# Fitting a nanobody to a helix-turn-helix protein

A phenylalanine sat at the end of a target helix, between a hydrophobic patch and an acidic loop. It belonged to our target, a sigma factor-like helix-turn-helix DNA-binding protein from Candidatus Binatus sp. No nanobody here was made or assayed; structures and outcomes alike were computed.

The target: MKRQLNARKSTLPDVNHREDEARQLLAALPSQEQRIVRMRFGIDSEDYAVKEVARVLGISEAEVRTVEDKFLGRFRQTGPT

The starting nanobody: QVQLVESGGGLVRPGGSLRLSCAASGSISIILYMGWYRQAPGKQRELVARILLFGNTNYADSVKGRFTISRDNAKNAVYLQMNSLKPEDTAVYYCNALIYGPGTQDYWGQGTQVTVSS

Predicted starting complex, target first:
Amino acid sequence: MKRQLNARKSTLPDVNHREDEARQLLAALPSQEQRIVRMRFGIDSEDYAVKEVARVLGISEAEVRTVEDKFLGRFRQTGPT
Amino acid sequence: QVQLVESGGGLVRPGGSLRLSCAASGSISIILYMGWYRQAPGKQRELVARILLFGNTNYADSVKGRFTISRDNAKNAVYLQMNSLKPEDTAVYYCNALIYGPGTQDYWGQGTQVTVSS
Repeated sequence: MKRQLNARKSTLPDVNHREDEARQLLAALPSQEQRIVRMRFGIDSEDYAVKEVARVLGISEAEVRTVEDKFLGRFRQTGPT
Repeated sequence: QVQLVESGGGLVRPGGSLRLSCAASGSISIILYMGWYRQAPGKQRELVARILLFGNTNYADSVKGRFTISRDNAKNAVYLQMNSLKPEDTAVYYCNALIYGPGTQDYWGQGTQVTVSS
């Protein structure tokens, strides 16, 4: 937990260390995997269901779920209890 | 498991304000999104506002500019500031969270009544 969290409770509109961790993990993914995660979580667009991401990107639903699980699995390991 | 505890509903006059709170408790891994739906009598439940993992927000068109969602990740809580309330905002408001885990699940609160009336 960073010191910014104390400022978050009084002055900052949204001080979210889980969000910062998620963005760092996202940036570390290959670009196609970043697209998948961005679409699933509505970054710069509306969020899309697994089926819709698969259709738009021309990949299987299993590939979408594999990338999602890879991302969230890493995020879970770095997060608090 | 996970419980969502809501508060802040009530009766208010048109033009008034209310602030809803919802906190998630229990064994919480990652909240993928958290927010509010509402259901008025005779209508289908509709999204009001939600905040997603990366901090971006979605609002129903009917509430944009009047309602603001915010969150406190340390408390696993979301807040809905409802300003300039109108009679058409009258509904039961449900907290909702999608939480990652073995069998990622949506959780729902019990609902809190918001009534906007003269």

That phenylalanine was target Phe41. Numbering runs sequentially along each chain, and residues are the nanobody's unless assigned to the target. Each design was compared with its parent, the best so far.

## 1. Arg50Asn, Leu53Tyr, Phe54Leu

We began in CDR2, where Arg50 formed a salt bridge with target Asp47, Leu53 touched target Phe75, and Phe54 nestled among target Ala22, Arg23, Phe41, Ile43 and Phe71. The design ranked worse. It had no reliable pose, perhaps because a charge pair and a well-packed ring disappeared together.

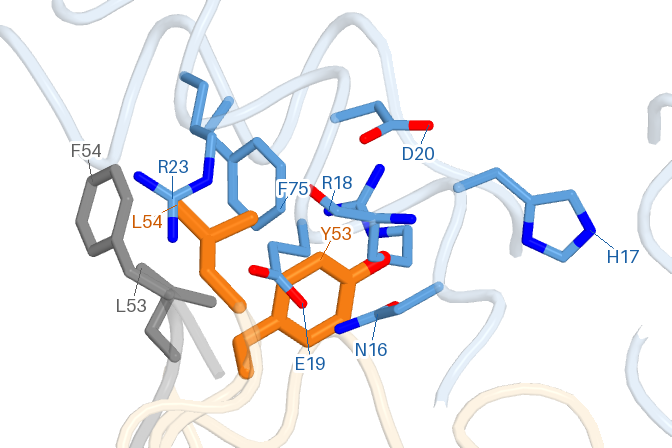
Phe54Leu and Leu53Tyr, overlaid on the parent's pose, with old side chains gray, new ones orange, and target residues including Arg23 and Phe75 blue. Here and below, any dashes link polar atoms that lie close in one sampled model; the text follows the consensus of the predictions, so the two can differ.

## 2. Ser29Tyr, Leu32Ile

In CDR1, Ser29 grazed target Arg76, and Leu32 lay against target Phe41 and Leu72. The pair was predicted to be neutral and was not kept. In a shifted pose, Ile32 held both contacts, while Tyr29 packed against target Arg76 and made a backbone hydrogen bond to target Arg18. Those additions brought no evident benefit.

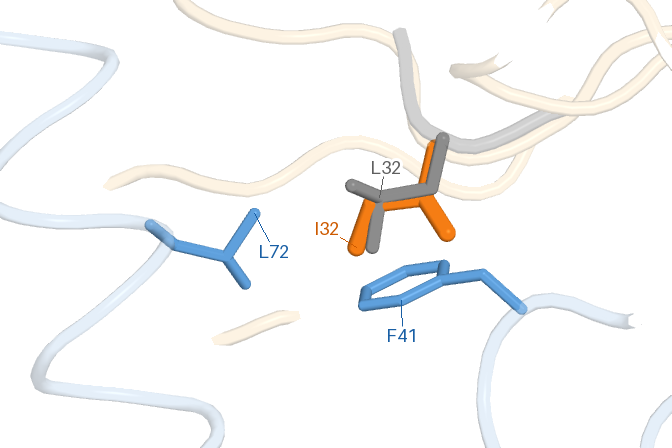
Leu32Ile beside target Phe41 and Leu72.

## 3. Leu53Ile

What about simply moving a methyl group? Leu53 in CDR2 rested on target Phe75. Its isomer was predicted to be harmful, leaving the pose uncertain. Branching nearer the backbone may have suited this loop poorly.

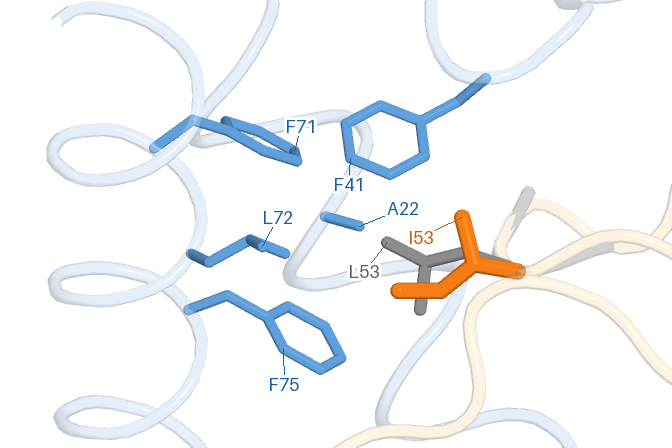
Leu53Ile near target Ala22, Phe71 and Phe75.

## 4. Leu52Phe, Asn56Arg, Pro102Asp

In CDR2, Leu52 touched target Phe41 and Asp47, and Asn56 hydrogen-bonded to the target backbone at Phe41 and Gly42. Pro102 in CDR3 had no steady partner. This combination was predicted to bind worse. Without a dependable pose, contacts could not explain why.

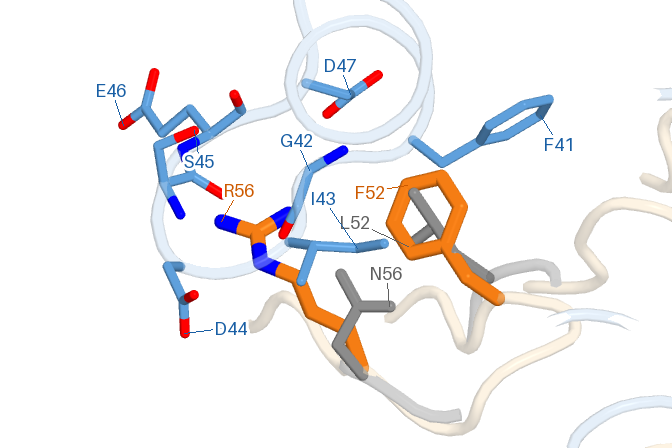
Asn56Arg and Leu52Phe, overlaid on the parent's pose, along target Phe41 through Asp47.

## 5. Asn56Tyr

Here Asn56 changed alone, exchanging the amide that bonded to the target backbone for a ring. The result was a predicted loss. No convincing pose emerged; a rigid, bulky side chain probably fitted poorly against the target's loop.

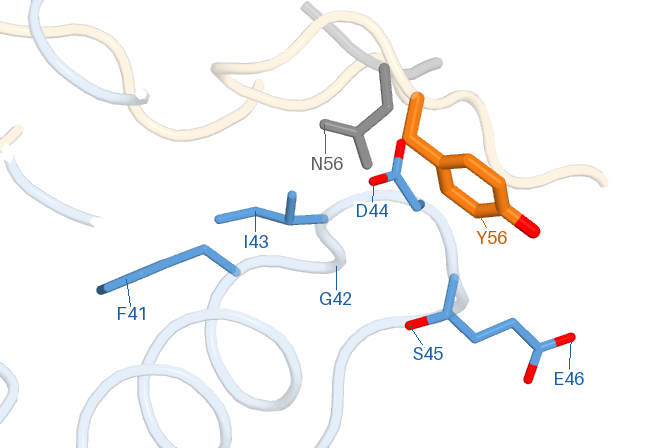
Asn56Tyr beside target Phe41 through Glu46.

## 6. Asn56Arg

The same backbone-binding asparagine next became arginine. This was predicted to be harmless, and the parent stayed. Arg56 packed against target Gly42 and Glu46 and formed salt bridges with target Glu46 and Asp47. As the pose moved, Ile30 left target Phe75, and Phe54 traded target Arg23 for Phe75. Gains and losses plausibly cancelled.

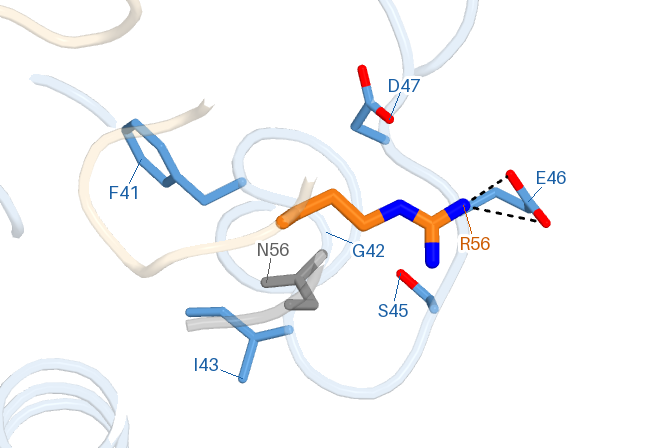
Asn56Arg with target Gly42, Glu46 and Asp47.

## 7. Leu52Gly, Tyr100Phe

Leu52 met target Phe41 and Asp47, while Tyr100 in CDR3 leaned on target Leu72 and Arg76. Trimming both was predicted to be deleterious. The pose became unclear, and lost packing, a looser backbone or the missing hydroxyl could each have contributed.

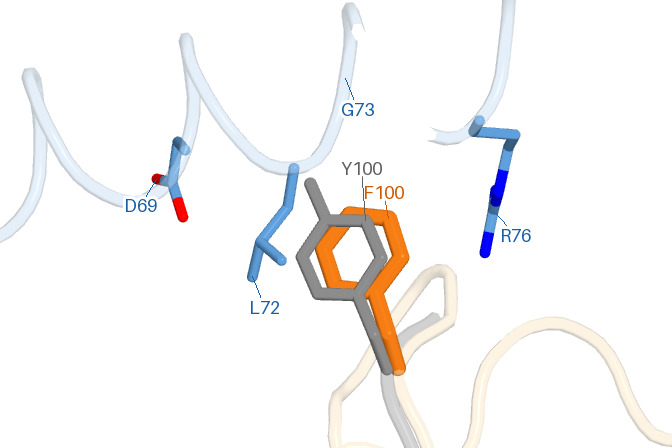
Tyr100Phe near target Leu72 and Arg76.

## 8. Leu32Met, Phe54Tyr, Asn56Glu

All three original residues contacted target Phe41, Leu32 and Phe54 by packing and Asn56 by a hydrogen bond. The design ranked worse and could not be placed reliably. Glutamate beside an acidic loop was one suspect, a hydroxyl in a largely hydrophobic pocket another.

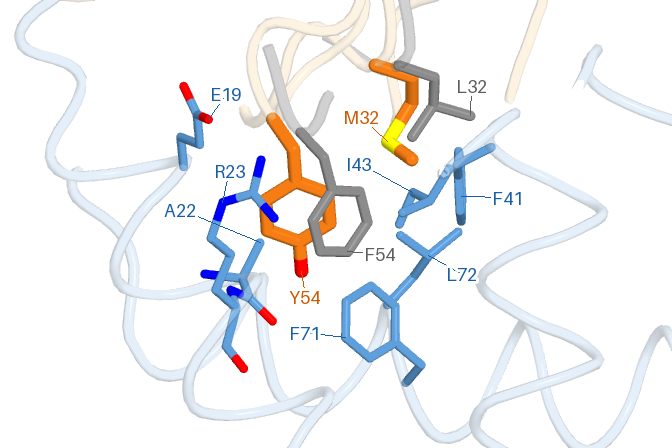
Phe54Tyr and Leu32Met, overlaid on the parent's pose, near target Phe41, Ile43 and Leu72.

## 9. Ile28Ala, Leu32Asn, Tyr100Leu

Ile28 in CDR1 had no lasting contact, whereas Leu32 and Tyr100 shared target Leu72. Together the mutations gave a predicted loss. The pose was unresolved, but a polar amide and a missing ring likely covered the hydrophobic patch less well.

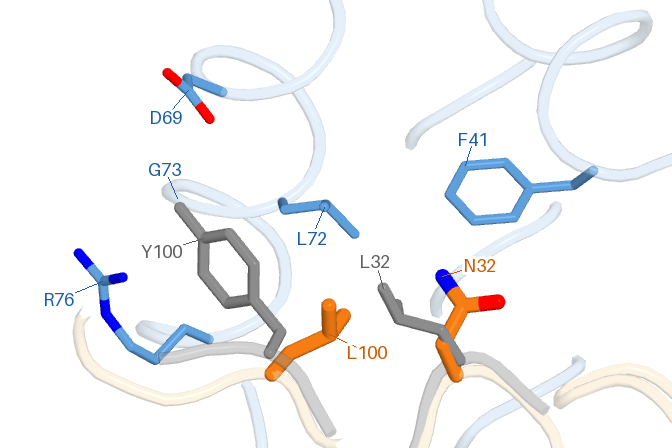
Tyr100Leu and Leu32Asn, overlaid on the parent's pose, near target Phe41, Leu72 and Arg76.

## 10. Tyr33Arg

Tyr33 in CDR1 made no consistent contact with the target. Arginine ranked about the same and was set aside. It found no partner either, and the shifted pose lost the contacts of Leu52 and Asn56 with target Phe41, plus Asn58's hydrogen bond to target Asp47. The contacts did not explain the tie.

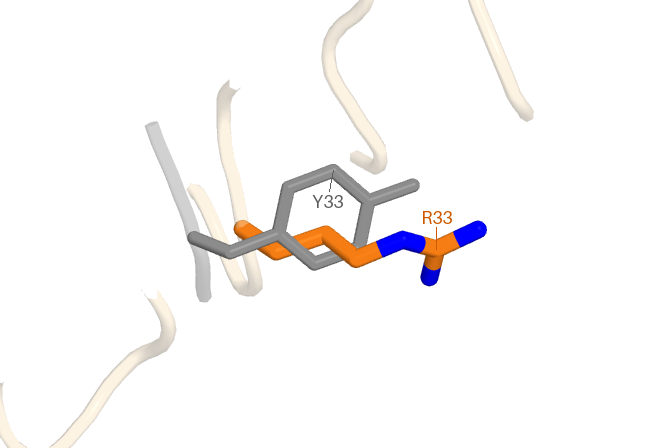
Tyr33Arg, with no target residue near enough to draw.

## 11. Ile30Arg, Phe54Gln, Tyr100Thr

Ile30 in CDR1 lay on target Phe75 and Arg76, Phe54 occupied its pocket, and Tyr100 covered target Leu72 and Arg76. The design was predicted to bind worse. It lacked a trustworthy pose, possibly because all three loops gave up nonpolar surface.

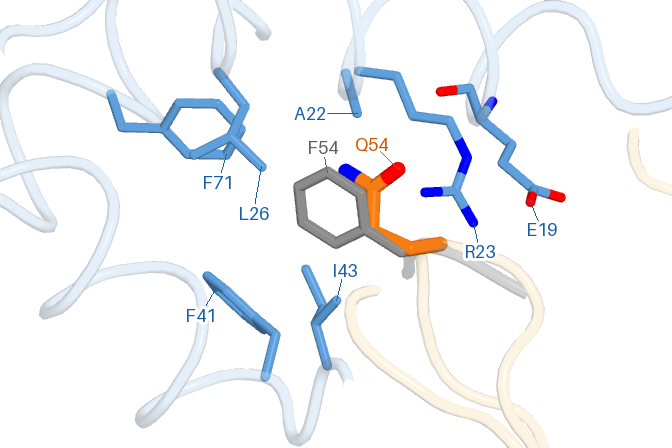
Phe54Gln, overlaid on the parent's pose, among target Ala22, Phe41, Ile43 and Phe71.

## 12. Leu52Tyr

We returned to Leu52, against target Phe41 and Asp47. Tyrosine was predicted to be neutral, so the parent remained. It kept both contacts and hydrogen-bonded to target Asp47, while Asn58 lost its own bond there. The shifted pose also let Tyr100 bond to target Asp69. Apparently a ring fitted, but the exchange was roughly even.

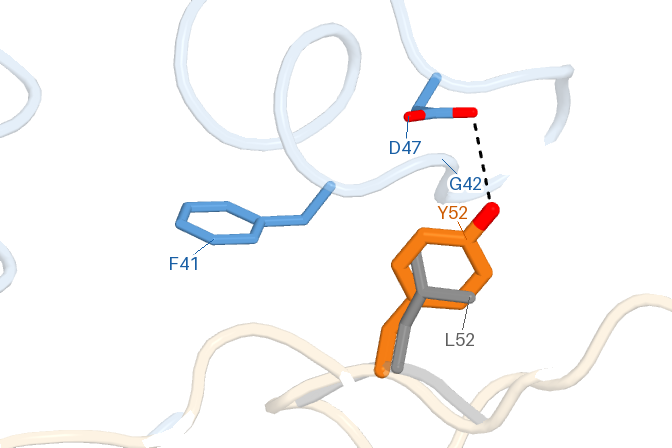
Leu52Tyr with target Phe41, Gly42 and Asp47.

## 13. Ser29Leu, Asn56Arg, Thr104Leu

Ser29 only brushed target Arg76, Asn56 held the target's loop backbone, and Thr104 in CDR3 had no stable contact. This design ranked better and became the parent.

Leu29 packed against target Arg76 and made a backbone hydrogen bond to target Arg18. Arg56 touched target Ser45, and Leu104 reached target Leu72. The pose shifted, giving Gly101 and Pro102 backbone hydrogen bonds to target Arg76, while Ile30, Leu52 and Leu53 left target Arg76, Phe41 and Phe75, respectively. Since Asn56Arg alone had been neutral, the leucines probably mattered, though neither was isolated.

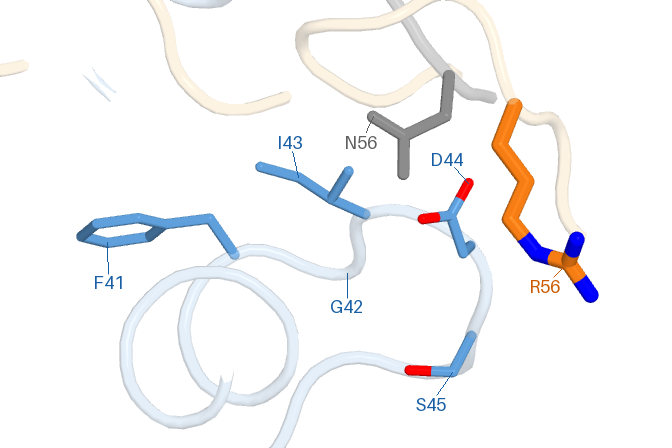
Asn56Arg alongside target Phe41 through Ser45.

## 14. Pro102Asp

Pro102 now held target Arg76 through a backbone hydrogen bond. Aspartate was predicted to be helpful and was carried forward. That bond survived another shift, while Leu32 lost target Leu72. No new contact explained the gain; a freer backbone or attraction to the target arginine might have.

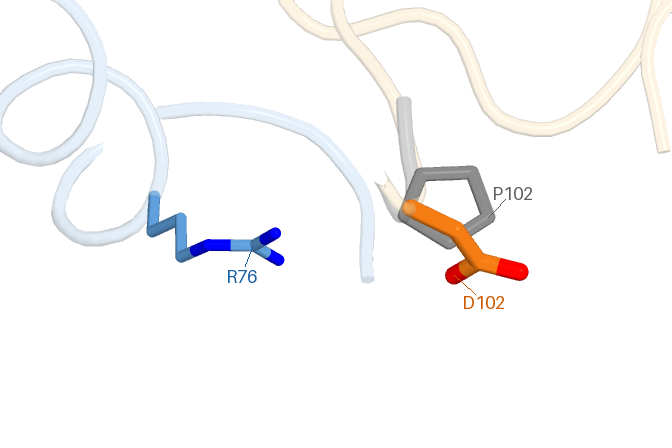
Pro102Asp beside target Arg76.

## 15. Tyr33Arg

In this parent, Tyr33 lay just within reach of target Asp47. Arginine brought a predicted gain and was kept. It formed a salt bridge with that aspartate, and Leu32 regained target Leu72. Why had design 10 differed? The intervening shifts had probably brought the charged partner into range.

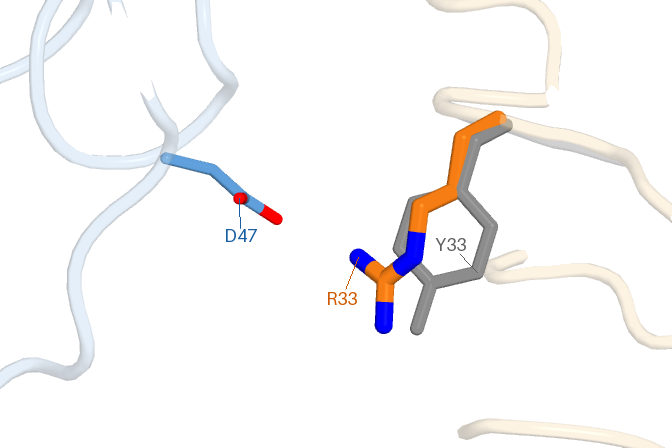
Tyr33Arg with target Asp47.

## 16. Leu52Phe, Asp102Gln

Leu52 by now rested on target Gly42, and Asp102 retained the backbone bond to target Arg76. The pair was predicted to be beneficial and was adopted. Phe52 spanned target Gly42 and Asp47, while Gln102 preserved the bond. Phe54 also reached target Leu26, and Arg56 bonded to the backbone of target Gly42. Fuller packing may have helped, although the two mutations could not be separated.

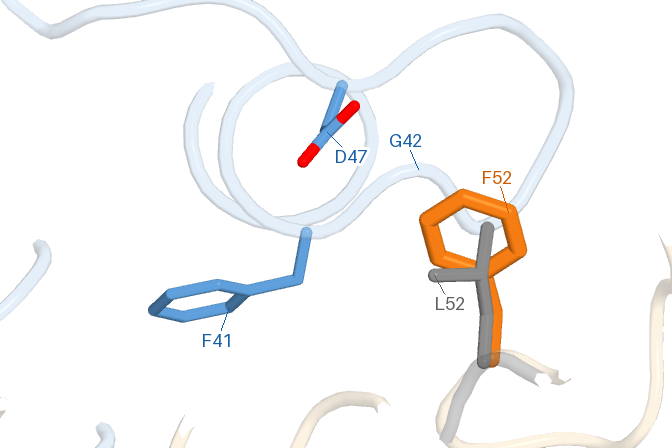
Leu52Phe with target Phe41, Gly42 and Asp47.

## What this target wanted

Design 16 was the best overall and ranked far better than the start, with a confidently predicted interface. It carried Ser29Leu, Tyr33Arg, Leu52Phe, Asn56Arg, Pro102Gln and Thr104Leu.

Its sequence: QVQLVESGGGLVRPGGSLRLSCAASGSILIILRMGWYRQAPGKQRELVARIFLFGRTNYADSVKGRFTISRDNAKNAVYLQMNSLKPEDTAVYYCNALIYGQGLQDYWGQGTQVTVSS

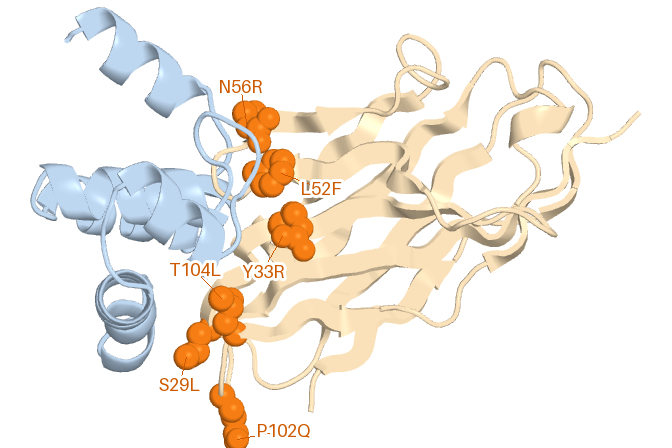
The final complex, with the target pale blue, the nanobody pale orange and side chains that differ from the start as orange spheres.

The predictions favored hydrophobic cover over the target's helices: Leu32, Leu98, Tyr100 and Leu104 around target Phe41 and Leu72, Ile30 on target Phe75, and Phe54 among target Ala22, Leu26 and Ile43. Target Arg76 took packing from Leu29 and Tyr100, plus backbone bonds from positions 101 and 102, where a negative charge appeared unnecessary.

At the acidic loop, they favored arginines. Arg33 and Arg50 paired with target Asp47, Arg50 also with target Glu46, and Arg56 bonded to the loop's backbone, with an aromatic ring accommodated at position 52.

They argued against isoleucine at 53 and tyrosine at 56. Every design replacing Phe54 or Tyr100 also ranked worse, though always with other mutations present. Such combinations called for caution: each mutation in design 4 later appeared in a design that ranked better than its parent.